# An antibody Fv against a Dialister replication initiator protein A domain protein

The target is a replication initiator protein A domain protein from Dialister.

Target sequence: MGGKARKPFPPWQSSRKDDGFNMLSNTLTHSEAFRCLSGKQKSLYLLCMQQLRAVMNPRKIYPSVDQVCRDDTFFLTFSTACNDGLYKVKSESTFRRDMAKLQEVGLIRCISNGKNRRIKSVYQMSSGWQAYKLENTLAK

Starting Fv, with VH and VL each numbered sequentially: VH: QVQLVQSGAEVKKPGASVKVSCKASGYTFTALPIHWVRQAPGQGLEWMGYINPLTGSTKYNEKFKGKATMTSDTSASTAYMELSSLRSDDTAVYYCARSAISGYALDYWGQGTTVTVSS VL: DIVMTQSPSTLSASVGDRVTITCKASQSVDNFLAWYQQKPGKAPKLLISDATSLASGVPSRFSGSGSGTEFTLTISSLQPDDFATYFCQQSQLGLSTFGQGTKLEIK

Computed backbone of the complex, before any changes:
């Protein structure tokens, strides 16, 4: 019983036969956590997911694999977000506020804060959004 | 609402094993890690480790590697911690606790399970 | 390992007093710090997360401050319900360490 070839992307999804992609489930996109995000914050989440793609590429061996000990962790610097075009160079406070919002709603979790140590912060993808209710943040 | 309910007290002899359970309700069990914390009589809190019920991934305090085994049963919304090769200094109250949605603070705790190890 | 040292170990105070409990880390834990209250025979209760954020249902007389290596829990006007043992917890990289505890007793 042989393996099947991967189905081609629909024409509107890729110009390549062998291309990477990000999956967004309807449960996630319809959640209170995701729906309370701004458009830019949703785009920032997609950028976070794209960092995982780089780690999952078997041809790229990152020297800091021990710091990223699972396929659900990533780095994302302000510089990377600017190079992506999502933030302007003078908008670092907005970027950090948006990253904090993704953590608040349980989409990602910061597991190491490198800012004061001049190293990259380490983030982890989180399922905590499944337990997020808007009243959890308003009760304070 | 959110509740963690642990199994009852255990009395064991040295060399035995014990498995403590922690049943979660009031939230999606797989959403957040479950931690285990022990407290010896008259002593402070000591973190033992956690399990991520979504992935089965664990992280242990080095002191308890080889001693504690953390597992979970998603269908029962229950986390477990097994202690092997019990000694008298394993006598303690063992708590389960849940990570908060943001960060690793422990926002809900079980009632504790007393494990007594005596000859 | 990161060592968390609380001071004082025991604190005697009267209702209405302002009390301060300090927690010192052996190396930076940034803002990955929480405070807990524990009464005899009961599980700990979360008071403060992320060094300064008050947990749901916790009275506003509790506050947390600090970052990096030194943190403070303050009770602005002590109430009878506040006599308990208090613990700090660091959680950097998902690895937790508790302080040894501070017992707050009635004077």

All structures and outcomes here come from computational predictions of the interface, not from measurements.

## CDR-H3 and CDR-H1

The short version for VH Y104N: binding is predicted to improve. In CDR-H3, VH Tyr104 lies against target Arg109 and hydrogen bonds to target Gln124, whereas asparagine only grazes the target's Arg109 and Cys110. The gains appear in CDR-H1, where VH Tyr27, Thr28 and Leu32 make new contacts with target Ala131, Gln130 and Gly128, respectively. The smaller side chain may let the Fv settle differently. The replacement is kept.

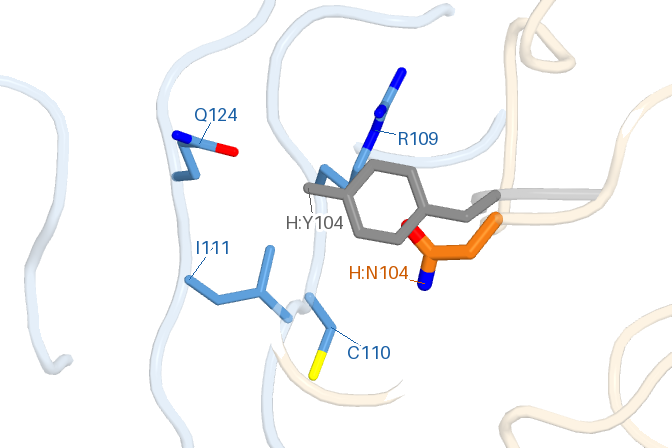
VH Y104N, with the old side chain in gray, the new one in orange, and target Arg109, Cys110, Ile111 and Gln124 in blue. Only one of the repeated predictions is pictured each time, with dashes for its possible hydrogen bonds; the discussion ignores those that don't recur across predictions.

Once VH A100Y is introduced, the Fv is predicted to become a far weaker binder. VH Ala100 in CDR-H3 just brushes target Arg109, and with tyrosine the complex cannot be modelled reliably. The loop may lack room for a ring, though no contacts are available to confirm this. Alanine stays.

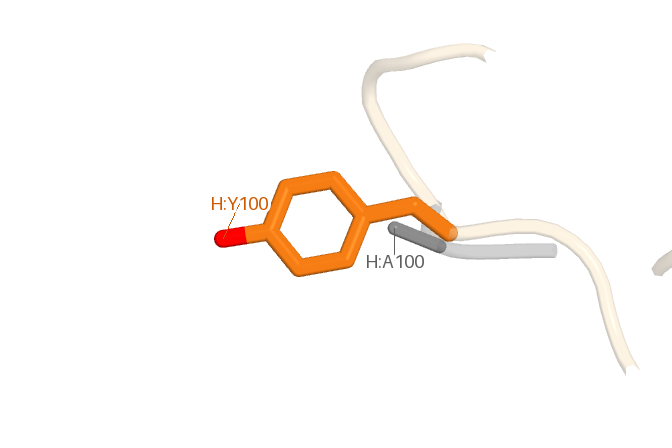
VH A100Y, with no target residue near enough to be drawn.

The VH A31V mutant is predicted to fall far short of the best design so far. In CDR-H1, the VH Ala31 backbone hydrogen bonds to target Ser127 and Gly128, and the residue nestles against Gln130 and Ala131 on the same target helix. Valine yields no dependable binding geometry. Backbone bonds need a close approach, which a branched side chain probably obstructs, so alanine remains.

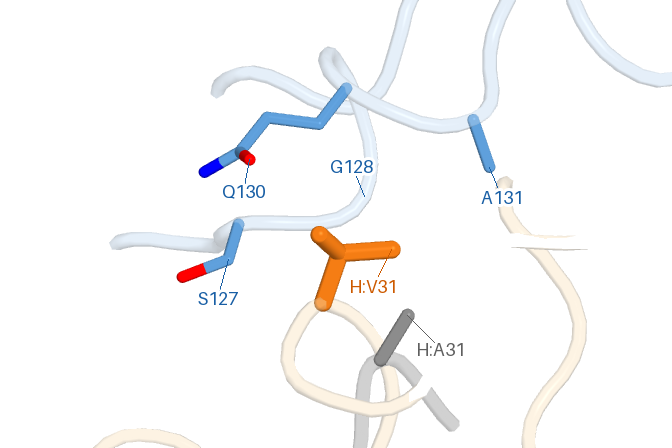
VH A31V beside target Ser127, Gly128, Gln130 and Ala131.

For the VH S99M mutant, the computed strength of binding grows. VH Ser99 in CDR-H3 hardly reaches target Arg109, while methionine rests against it. Arginine has a hydrocarbon stem beneath its charged tip, and a long, flexible, nonpolar side chain plausibly suits that surface. Methionine is carried forward.

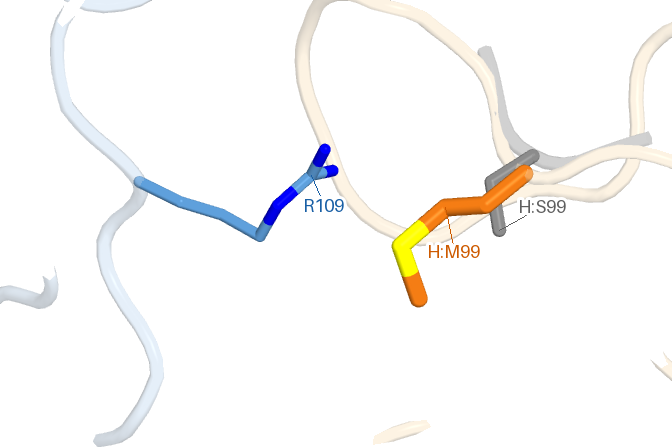
VH S99M next to target Arg109.

## The VL loops and the surrounding VH contacts

For VL G94L, the prediction in brief is better binding. VL Gly94 in CDR-L3 has no lasting contact, but leucine meets Ile111 on a target strand, and VH Asn104 gains a hydrogen bond to target Arg109. Burying these two aliphatic side chains together probably helps. Leucine joins the design.

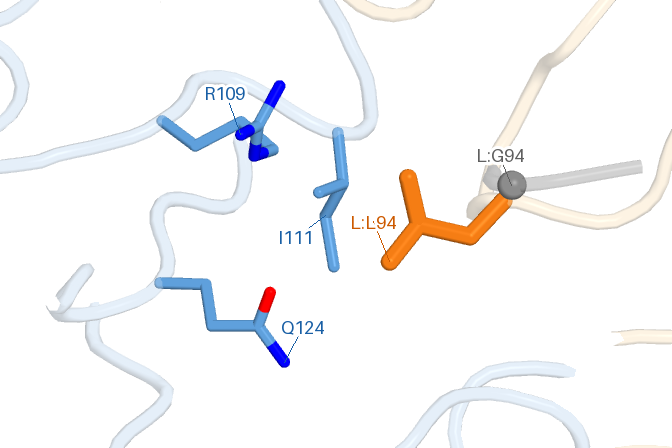
VL G94L with target Arg109, Ile111 and Gln124.

With VH T30Y/S102H and VL D30Q introduced together, the Fv becomes a weaker binder in the model. VH Tyr30 still hydrogen bonds to target Gln130 but lacks threonine's backbone bond to target Ser127, and VH Ala31 loses touch with target Ala131. VH His102 adds target Gln103 to serine's contact with target Glu104. VL Gln30 preserves aspartate's contacts with target Asn113 but, being neutral, loses the salt bridge to target Arg117. Either lost bond could matter, and no single replacement can be blamed. None is kept.

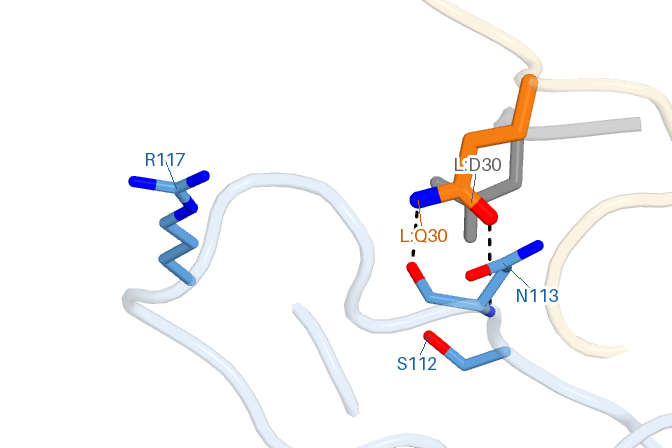
VL D30Q near target Ser112, Asn113 and Arg117.

The mutant combining VH T28P/L54Q with VL F32L is predicted to outperform the best design so far. VH Pro28 gives up threonine's hydrogen bond to the target Gln130 backbone and leans on target Gln130 and Ala131. In CDR-H2, where leucine only skimmed target Ser127, VH Gln54 sits against it and hydrogen bonds to target Gln130. VH Thr30 loses its own bond to that glutamine, and VH Tyr27 and Ala31 part from target Ala131.

In CDR-L1, VL Leu32 covers target Ile111 and Ser112, a narrower patch than phenylalanine did, while VL Asn31 and Gln92 gain hydrogen bonds to target Asn113 and Ser112, respectively. The new polar contacts may outweigh the losses, but the credit belongs to the set, and all three replacements go forward.

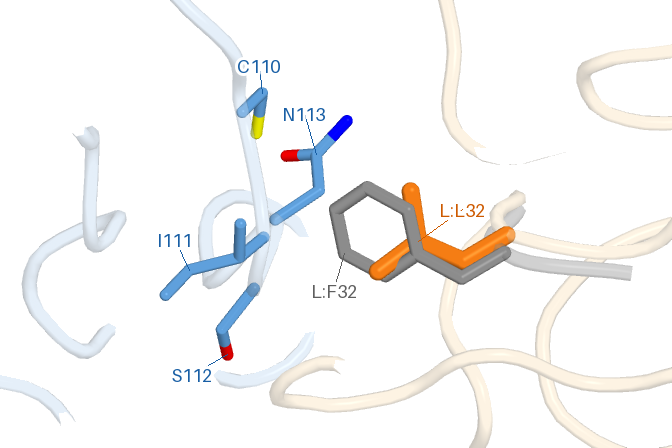
VL F32L alongside target Cys110, Ile111, Ser112 and Asn113.

For VH L32Y, the expected strength of binding shrinks. VH Leu32 in CDR-H1 lies over target Gly128, whereas tyrosine contacts target Ala131. Despite some gains elsewhere, VH Ala31 loses its backbone bonds to target Ser127 and Gly128, suggesting that the ring pries the loop from the helix. Leucine is retained.

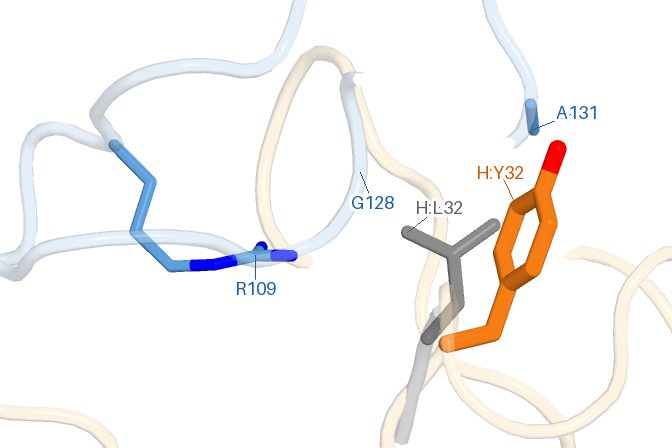
VH L32Y with target Arg109, Gly128 and Ala131.

## CDR-L3, CDR-L1 and CDR-H3

The short version for VL L93F: no change is predicted. Both residues form a backbone hydrogen bond with target Ile111 and lie against target Ile111 and Ser112. Phenylalanine exchanges leucine's contacts with target Val65 and Val68 for target Val122, apparently an even trade of nonpolar surface. The design keeps leucine.

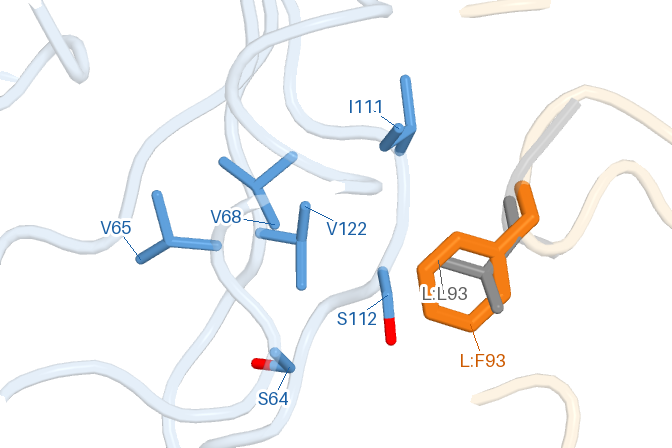
VL L93F among target Ser64, Val65, Val68, Ile111, Ser112 and Val122.

Once VH Y108L is introduced, the modelled Fv is neither a tighter nor a weaker binder. Neither residue at this end of CDR-H3 engages the target consistently, which probably explains the indifference. Tyrosine stays.

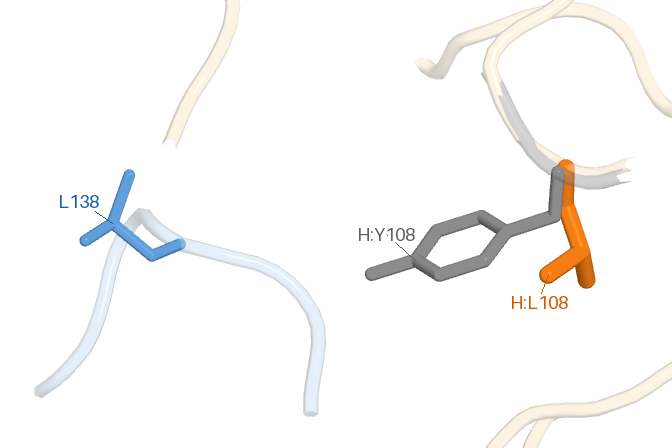
VH Y108L and target Leu138.

The VL L32I mutant is expected to perform like the best design so far. Either isomer covers target Ile111 and Ser112. VH Asn104 and VL Gln92 lose their hydrogen bonds to target Arg109 and Ser112, and the contacts do not explain why this costs so little. The replacement is not adopted.

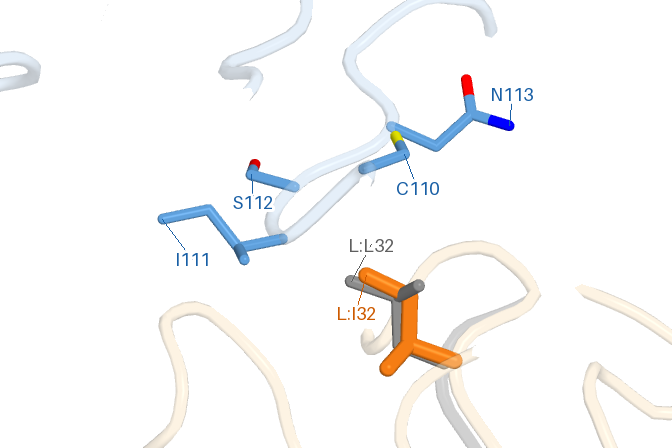
VL L32I beside target Cys110, Ile111, Ser112 and Asn113.

For VH S102K, the predicted strength of binding persists. VH Ser102 touches target Glu104, and lysine also reaches target Gln103. No salt bridge forms with the glutamate, perhaps because the flexible lysine keeps its charge in water. Serine remains.

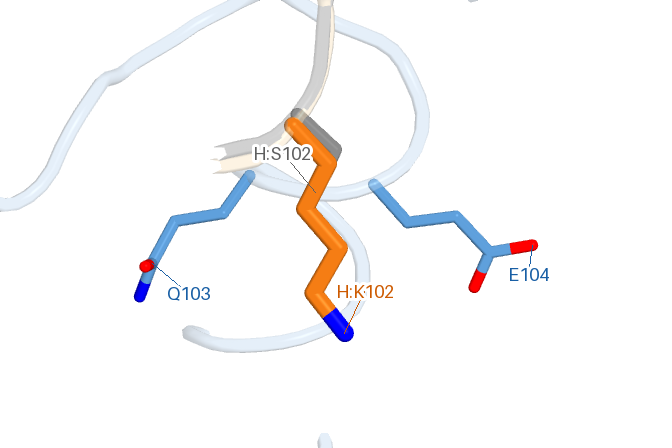
VH S102K near target Gln103 and Glu104.

## Around the target helix at Ser127

For VH T30L, the prediction in brief is unchanged binding. VH Thr30 bonds to target Ser127 through its backbone, and leucine does the same. The tolerance may have limits, since the mutant containing tyrosine here lacks that bond. Threonine is left in place.

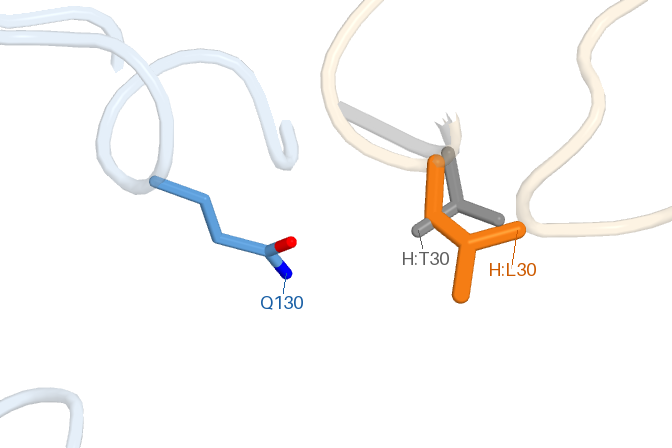
VH T30L next to target Gln130.

Once VH A31L/Q54L and VL L94Y are introduced, the Fv is predicted to become a far weaker binder. The replaced residues supply the backbone bonds of VH Ala31, the hydrogen bond from VH Gln54 to target Gln130, and the contact of VL Leu94 with target Ile111. The mutant cannot be placed on the target with any certainty. Crowding at VH position 31 would fit the valine result, but the other replacements may contribute. All are discarded.

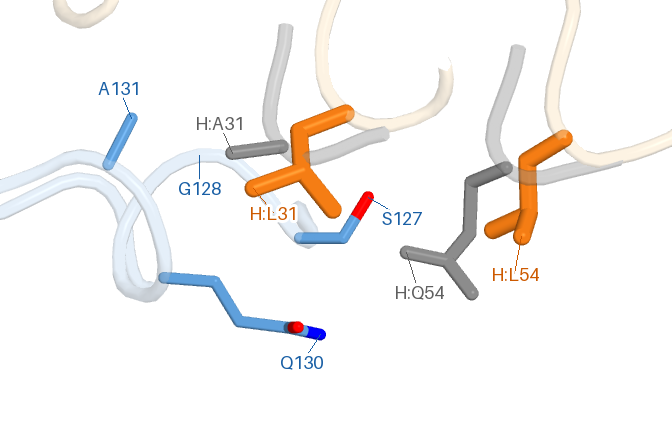
VH A31L/Q54L with target Ser127, Gly128, Gln130 and Ala131.

## The whole interface

The best design overall carries VH T28P/L54Q/S99M/Y104N and VL F32L/G94L. It is predicted to bind far better than the starting Fv, and its interface is modelled with confidence.

Final sequence: VH: QVQLVQSGAEVKKPGASVKVSCKASGYPFTALPIHWVRQAPGQGLEWMGYINPQTGSTKYNEKFKGKATMTSDTSASTAYMELSSLRSDDTAVYYCARMAISGNALDYWGQGTTVTVSS VL: DIVMTQSPSTLSASVGDRVTITCKASQSVDNLLAWYQQKPGKAPKLLISDATSLASGVPSRFSGSGSGTEFTLTISSLQPDDFATYFCQQSQLLLSTFGQGTKLEIK

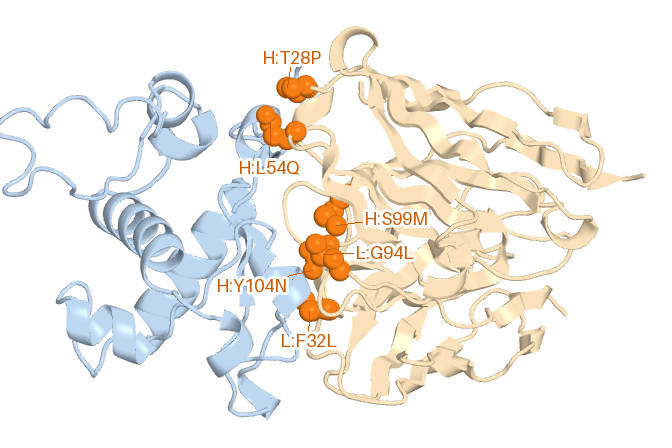
The final complex, with the target in pale blue, the Fv in pale orange and the side chains that differ from the start as orange spheres.

At the target helix around Ser127, the predictions favor a close approach by the CDR-H1 backbone, with a small alanine at VH 31 and leucine at VH 32. VH Pro28 and Gln54 engage target Gln130, though they are supported only as a set with VL Leu32. Around target Arg109, the favored CDR-H3 offers backbone hydrogen bonds, a long nonpolar VH Met99, a small VH Ala100 and a compact, polar VH Asn104.

Target Ile111 is suited by nonpolar side chains at VL 32, 93 and 94. Beside them, polar VL Asn31 and Gln92 bond to target Asn113 and Ser112, and acidic VL Asp30 pairs with target Arg117, a salt bridge probably worth preserving although never tested alone.

The predictions show little to gain from the single replacements tried at VH 30, 102 and 108. They argue against tyrosine at VH 32 or 104 and, most strongly, against added bulk at VH 31 or a large ring at VH 100.